User: The target is glutathione peroxidase from the Telluria group.

Target sequence: MNATTTPPPLPDRLSVDPKSPHHHLPVLQHDIGIKFNDKERLDVEEYCISEGWIKVAAGKSLDRKGRPMLIKLSGKVEAYYK

Starting antibody Fv: VH: QVQLQQSGPELVRPGASVKMSCKASGYTFTDHMMHWVKQRPGQALEWIGMIYPDDGHTTLNQKFRGKATLNVDKSSNTAYMQLSSLTSEDSAVYYCARGDVVFDYWGQGTTLTVSS VL: DIQMTQSPASLSASVGETVTITCRASENINYFMTWYQQKQGKSPQLLVYNAEFLFEGVPSRFSGSGSGTQFSLKINSLQPEDFGGYFCQHLYKNIWTFGGGTKLEVK

Predicted starting complex, target first:
Amino acid sequence: MNATTTPPPLPDRLSVDPKSPHHHLPVLQHDIGIKFNDKERLDVEEYCISEGWIKVAAGKSLDRKGRPMLIKLSGKVEAYYK
Amino acid sequence: QVQLQQSGPELVRPGASVKMSCKASGYTFTDHMMHWVKQRPGQALEWIGMIYPDDGHTTLNQKFRGKATLNVDKSSNTAYMQLSSLTSEDSAVYYCARGDVVFDYWGQGTTLTVSS
Amino acid sequence: DIQMTQSPASLSASVGETVTITCRASENINYFMTWYQQKQGKSPQLLVYNAEFLFEGVPSRFSGSGSGTQFSLKINSLQPEDFGGYFCQHLYKNIWTFGGGTKLEVK
């Protein structure tokens, strides 16, 4: 889906991990903003609005499978297309 | 209910080796990394290294390569650290700590005294 | 390697005062600053993670702040049980590094 079309509705849960069941390429092709506790965050790897959390990458540290180590932060989550 | 129970104090001579243990309970042992931390009296905390209990892979602080060896026994939910070629500089309290990014639970510490 | 500078090394204060402890990282570590409290003769305990989030059971008089290279731990209205050691920590490229520590003493 190209960026000039009407984007699909933002899902309740979305992950940048291609192996996640919450990975949705038609959504991820667009520029997405995340606010957490009313502040913009640029380090979000996954969110869930209804459960109220984000997972953020722990800098440049990787797990045994080469994926970013993540820490889960609980709070108010808002997602929007930029 | 997460608990890390460390082995008792050790008094050893210079040049010897010592092996201390950290028994985990209250969680799935293979779900979290285990870390080891050194603290000399009145001094800062010093990260020694960590081990993934699932596959036994370790990462050590370069300062402790050749000094510390980390192992786990998954059947007993126990992590081990061996310190070799002991000197008085190895006299310290040693902690195990659980965590993937942050250390949320710590053992009570094992006091090692290296003396003539 | 990322250097951590924790200050002050030692701090004297009275019950009821407000104190601030700082950690400076030699490189941008975004929000990945962790704070631990160590009471005399005890193991360290997790206090603050991701710069500002209190671990469960930590009183609200503790607050963390900062991002990038400058981080602070603030303790409002000190209580007797707050005296002891405080250590910052960060994670970079699978290496965990502690700051030098701050000893918070009565008077």

Reply: All structures and binding outcomes here are computed predictions, and none is measured in an assay.

User: Numbering is sequential along each chain, and residues without HC or LC are the target's. Take HC H57Y with LC F32D/F53I/K93L. HC His57 hydrogen-bonds to Arg64. LC Phe32 lies against Ala57, Ala58 and Gly59, LC Phe53 against Phe36 and Leu73, and LC Lys93 against Lys60. Does this raise, lower or preserve binding?

Reply: It raises predicted binding, so this becomes the working design. LC Asp32 hydrogen-bonds to the Gly59 backbone, and HC Asp54 gains a salt bridge to Arg64, where HC Tyr57 still packs. LC Ile53 loses Leu73, and LC Leu93 loses Lys60. The new polar contacts may help, though no change is isolated.

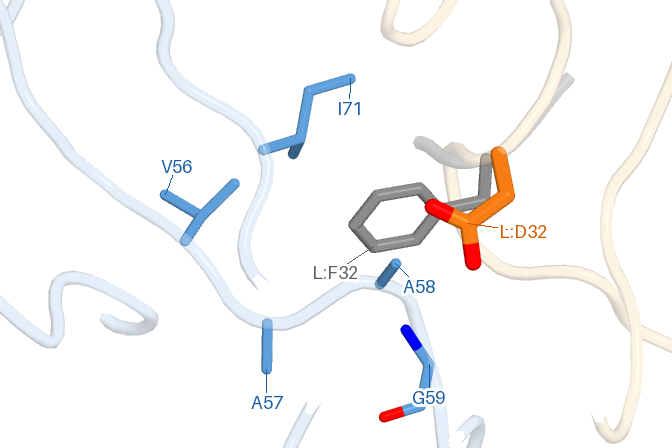
LC F32D near Ala58 and Gly59, with the old side chain gray, the new one orange and target residues blue. In every panel, a dashed line is a polar contact in that particular model; the text counts only contacts that most of the models share.

User: Next is HC Y52N/D54Q with LC D32N/E52G. HC Tyr52 rests on Asp63 and Arg64, HC Asp54 pairs with Arg64, LC Asp32 bonds to Gly59, and LC Glu52 pairs with Lys39. Stronger or weaker?

Reply: Far weaker in the prediction, with no reliable pose. Stripping acids that face a basic surface, along with an aromatic ring, plausibly costs too much.

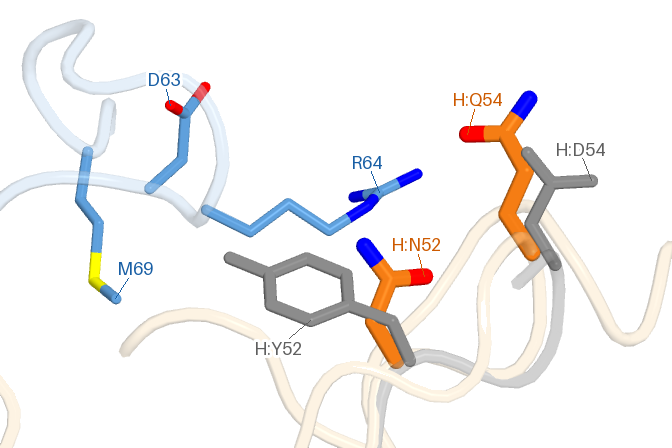
HC Y52N/D54Q near Asp63 and Arg64, overlaid on the earlier pose.

User: Consider HC D55S/V102I with LC L91P/Y92L. HC Asp55 forms a salt bridge with Arg64, and HC Val102 has no lasting contact. LC Leu91 packs on Ser61, which LC Tyr92 grazes. Does binding get better or worse?

Reply: Much worse, the model predicts, and the antibody cannot be placed confidently. Serine cannot keep the salt bridge, and proline may distort CDR-L3.

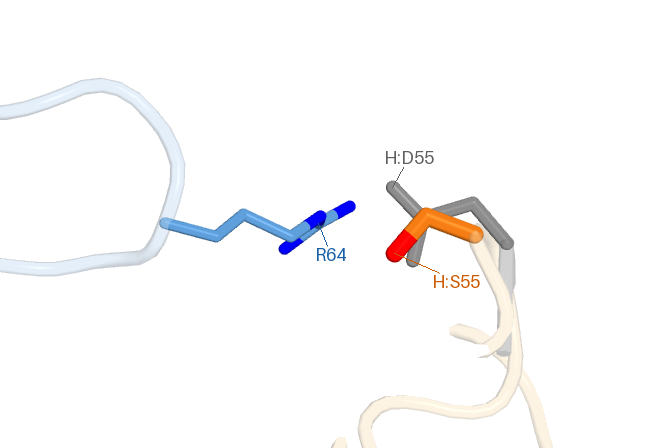
HC D55S beside Arg64, overlaid on the earlier pose.

User: What does HC V102F with LC I53F do to binding? HC Val102 makes no steady contact, and LC Ile53 touches Phe36.

Reply: It raises predicted binding, and both changes are carried forward. The restored LC Phe53 spans Phe36 and Leu73, while HC Phe102 brushes Ile71. LC Tyr31 also picks up Arg41, and LC Asn50 reaches Ile71. Fuller coverage of these hydrophobic strand residues is the likely benefit.

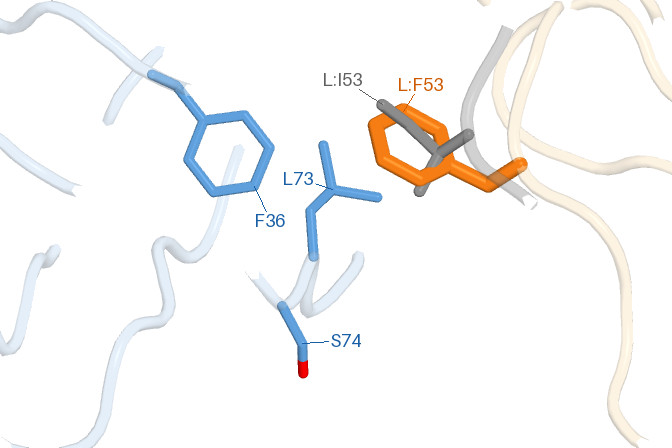
LC I53F beside Phe36 and Leu73.

User: Now HC D100V/V101M with LC N50W/F53I. HC Asp100 grazes Met69, and HC Val101 touches Ala58, Met69 and Ile71. LC Asn50 bonds to Arg41 and contacts Ile71 and Leu73, while LC Phe53 covers Phe36 and Leu73. Stronger or weaker?

Reply: Weaker, as modelled. HC Val100 and LC Trp50 add hydrophobic packing and LC Ile53 keeps its partners, but HC Met101 holds only Ile71. LC positions 31 and 50 both lose Arg41, which may outweigh the added packing.

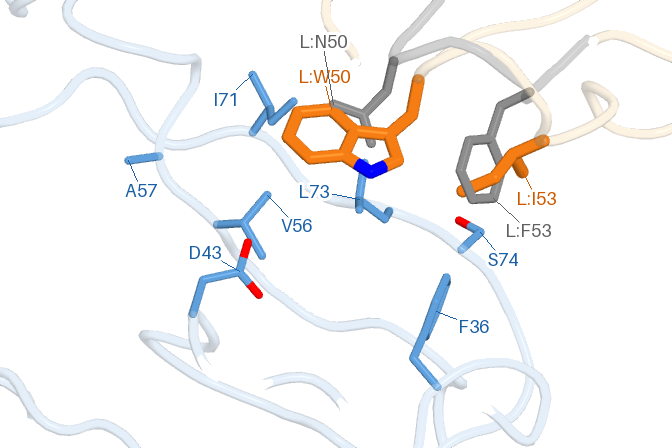
LC N50W/F53I near Phe36, Val56, Ile71 and Leu73.

User: Is binding better or worse with HC V101Y and LC N30D/D32L/L91R? HC Val101 sits against Ala58, Met69 and Ile71. LC Asn30 bonds to Asp43, LC Asp32 bonds to Gly59, and LC Leu91 touches Ser61.

Reply: Far worse, most likely, with no credible pose predicted. LC Asp30 would face another acid, leucine cannot make the Gly59 hydrogen bond, and tyrosine and arginine may crowd the interface.

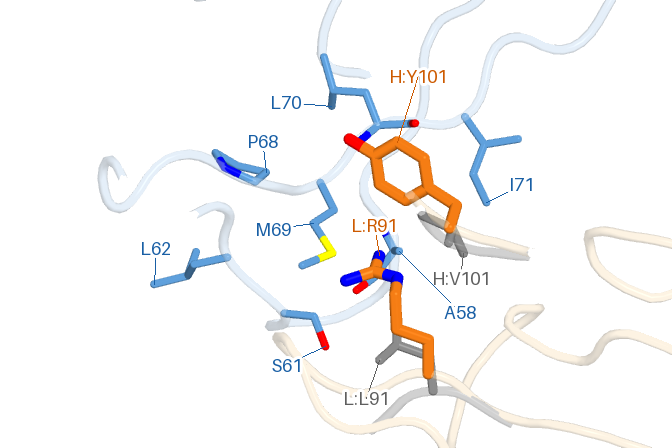
HC V101Y and LC L91R near Ala58, Ser61, Met69 and Ile71, overlaid on the earlier pose.

User: HC Asp55 pairs with Arg64, and the framework residue LC Tyr49 lies on Ile71 and Leu73. Does HC D55K with LC Y49K raise, lower or preserve binding?

Reply: It sharply lowers predicted binding, leaving the pose unresolved. One lysine would confront a like charge and the other a hydrophobic patch, so either could be responsible.

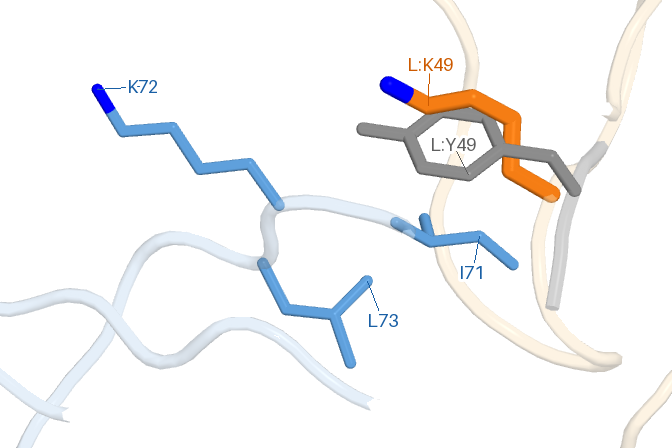
LC Y49K near Ile71 and Leu73, overlaid on the earlier pose.

User: LC Asn94 packs on Ser61 and hydrogen-bonds to it and to the Leu62 backbone. Is LC N94I stronger or weaker?

Reply: Weaker, by prediction. LC Ile94 only skims Leu62, and LC Asp32 also loses its Gly59 bond. This lone change suggests that a polar side chain here helps hold the target loop.

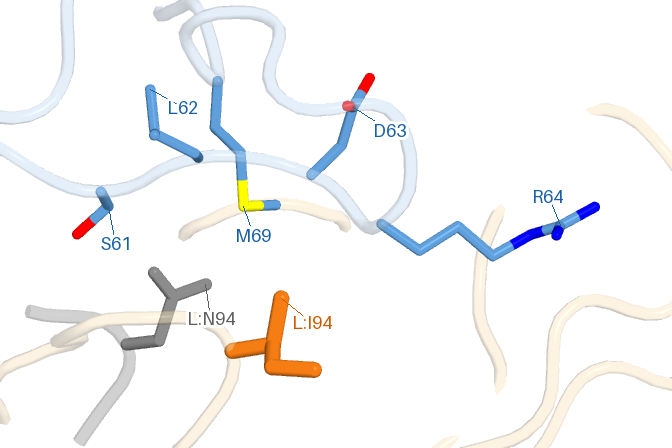
LC N94I beside Ser61 and Leu62.

User: Take LC Y31R/D32N/Y49F/Y92K. On that chain, Tyr31 leans on the target's Arg41, Asp32 bonds to Gly59, Tyr49 covers Ile71 and Leu73, and Tyr92 grazes Ser61. Better or worse?

Reply: Predicted binding is much worse. LC Phe49 and LC Lys92 keep the old contacts, but LC Arg31 sits close to Arg41 and LC Asn32 loses the Gly59 bond. Repulsion and that missing bond are the likeliest causes.

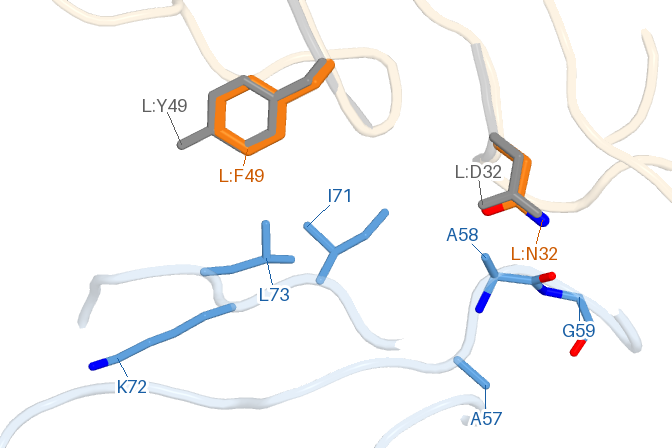
LC D32N/Y49F near Ala58, Gly59, Ile71 and Leu73.

User: LC Leu93 makes a backbone hydrogen bond to Ser61. How does LC L93Y affect binding?

Reply: It roughly preserves predicted binding, and the working design keeps leucine. LC Tyr93 retains the bond and adds packing on Lys60. A backbone contact probably depends little on the side chain.

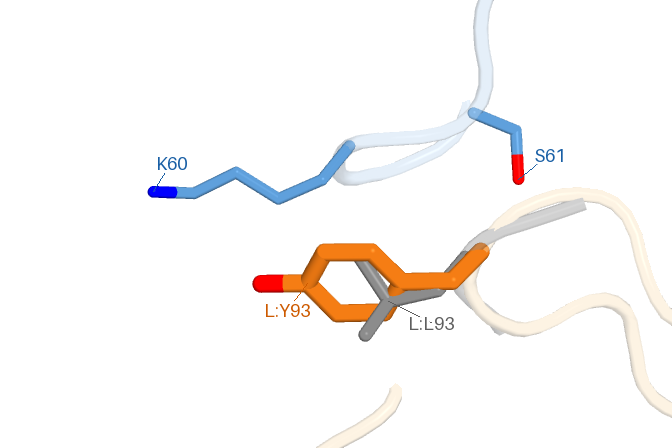
LC L93Y beside Lys60 and Ser61.

User: HC Tyr57 packs on Arg64, and HC Phe102 brushes Ile71. Is HC Y57F/F102Y stronger or weaker?

Reply: Neither; the prediction is about equal, so it is not adopted. Both rings keep their contacts, although HC Asp55 packs less against Arg64. The hydroxyl seems to matter little at either site.

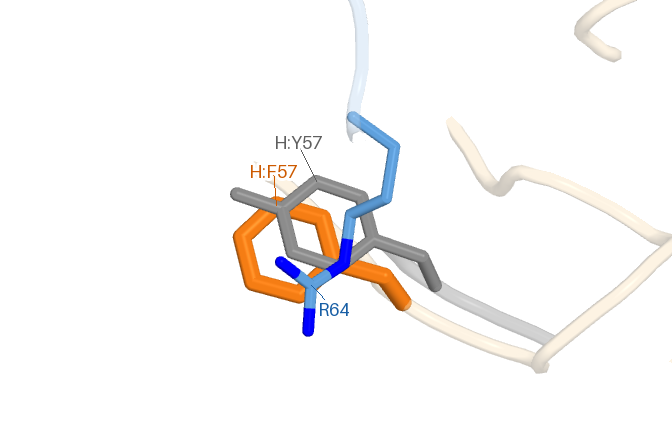
HC Y57F beside Arg64.

User: HC Phe102 only just reaches Ile71. Does binding get better or worse with HC F102I?

Reply: Better, most likely, and the computed gain makes this the working design. HC Ile102 packs against Ile71, which HC Val101 and LC Asn50 release. LC Tyr92 and LC Leu93 gain Lys60, and LC Leu93 forms a backbone-to-backbone bond with Gly59. Isoleucine may fit better than a ring, letting CDR-L3 settle. The earlier variant containing HC Ile102 therefore probably suffered from its other changes.

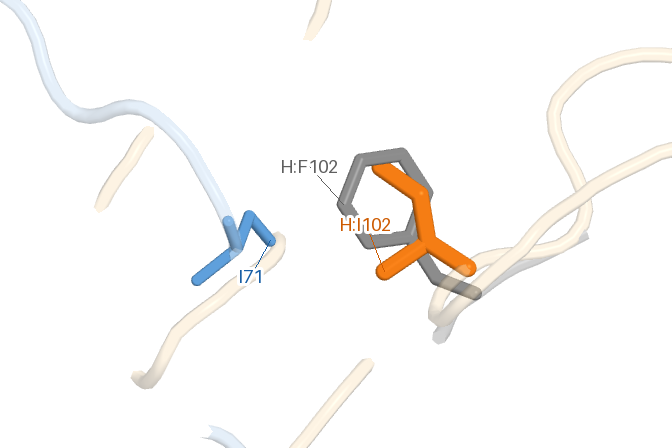
HC F102I beside Ile71.

User: LC Tyr31 rests against Arg41. Does LC Y31E raise, lower or preserve binding?

Reply: It lowers predicted binding. LC Glu31 forms no salt bridge or other stable contact, and the recent gains at Ile71 and Gly59 disappear. Arg41 seems to prefer a ring here, perhaps because nearby Asp43 discourages an acid.

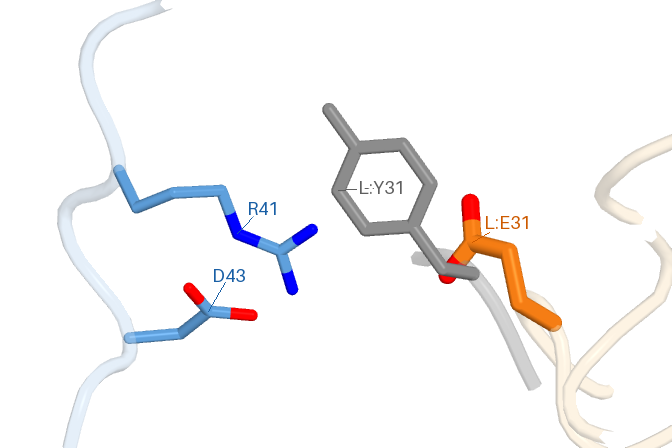
LC Y31E near Arg41 and Asp43.

User: Consider HC Y52R/D54N with LC Y31N/D32I. HC Tyr52 contacts Asp63 and Arg64, HC Asp54 pairs with Arg64, LC Tyr31 touches Arg41, and LC Asp32 bonds to Gly59. Stronger or weaker?

Reply: Far weaker as computed, with no dependable pose. Arg64 would lose an acid and gain a positive neighbor, while the CDR-L1 contacts are probably lost too.

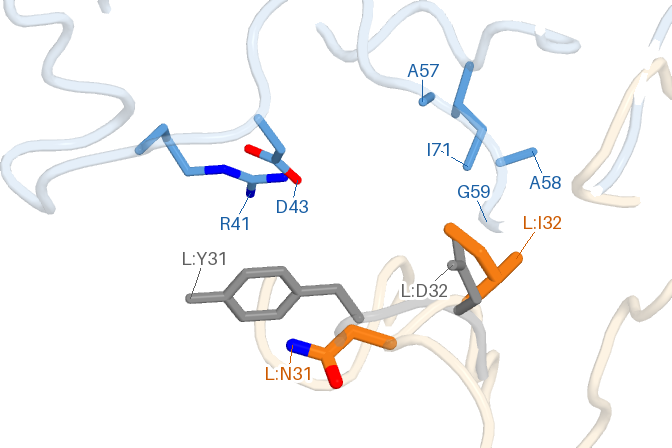
LC Y31N/D32I near Arg41, Ala58 and Gly59.

User: Is LC N30G/D32A/E52D/F53I better or worse? LC Asn30 bonds to Asp43, LC Asp32 bonds to Gly59, LC Glu52 now has no steady partner, and LC Phe53 covers Phe36 and Leu73.

Reply: Much worse, in the prediction. LC Gly30, Ala32 and Asp52 make no lasting contact, and LC Ile53 keeps only Phe36. Packing on Arg41, Lys60 and Ile71 also thins. Losing the CDR-L1 hydrogen bonds may loosen the whole interface.

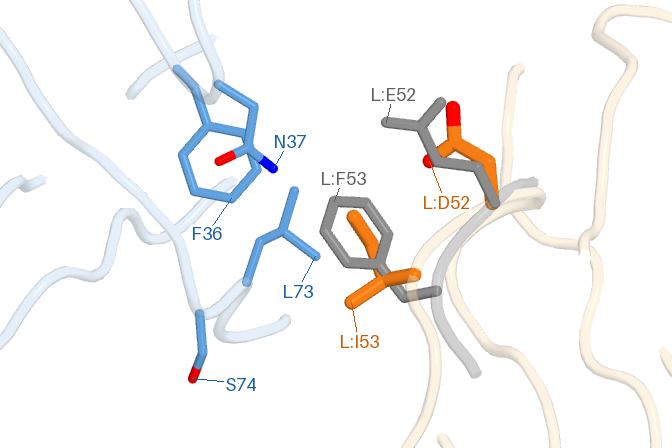
LC E52D/F53I near Phe36 and Leu73.

User: Which design is best overall?

Reply: The working design, carrying HC H57Y/V102I and LC F32D/K93L. It is predicted to bind far better than the start, with a confidently modelled interface.

Its sequence: VH: QVQLQQSGPELVRPGASVKMSCKASGYTFTDHMMHWVKQRPGQALEWIGMIYPDDGYTTLNQKFRGKATLNVDKSSNTAYMQLSSLTSEDSAVYYCARGDVIFDYWGQGTTLTVSS VL: DIQMTQSPASLSASVGETVTITCRASENINYDMTWYQQKQGKSPQLLVYNAEFLFEGVPSRFSGSGSGTQFSLKINSLQPEDFGGYFCQHLYLNIWTFGGGTKLEVK

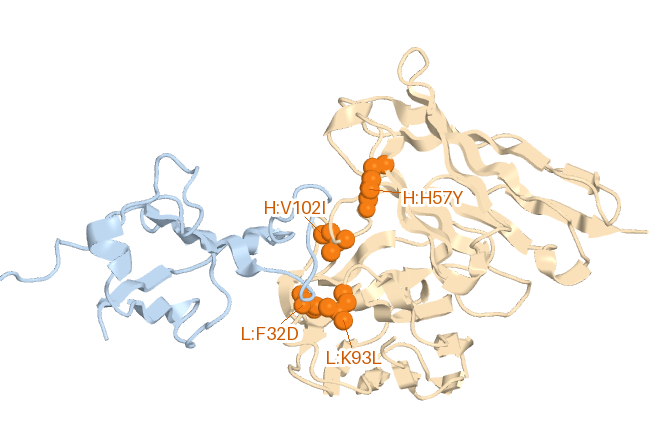
The final complex, with the target pale blue, the antibody pale orange and changed side chains as orange spheres.

User: What does this target want from a binder?

Reply: The predictions favor acids at HC 54 and 55 and aromatic rings at HC 52 and 57, all surrounding Arg64. Along the loop from Gly59 to Leu62, they favor hydrogen bonds from LC Asp32, LC Asn94 and the backbone of LC 93. Every variant replacing LC Asp32 fares far worse, though always alongside other changes.

The hydrophobic patch of Phe36, Met69, Ile71 and Leu73 suits compact HC Val101 and Ile102, with rings at LC 49 and 53. Arg41 and Asp43 suit LC Tyr31 and asparagines at LC 30 and 50.

The predictions argue against positive charges near Arg41 or Arg64, an acid at LC 31, and trading hydrogen-bonding side chains for hydrophobic bulk at LC 32, 50 or 94.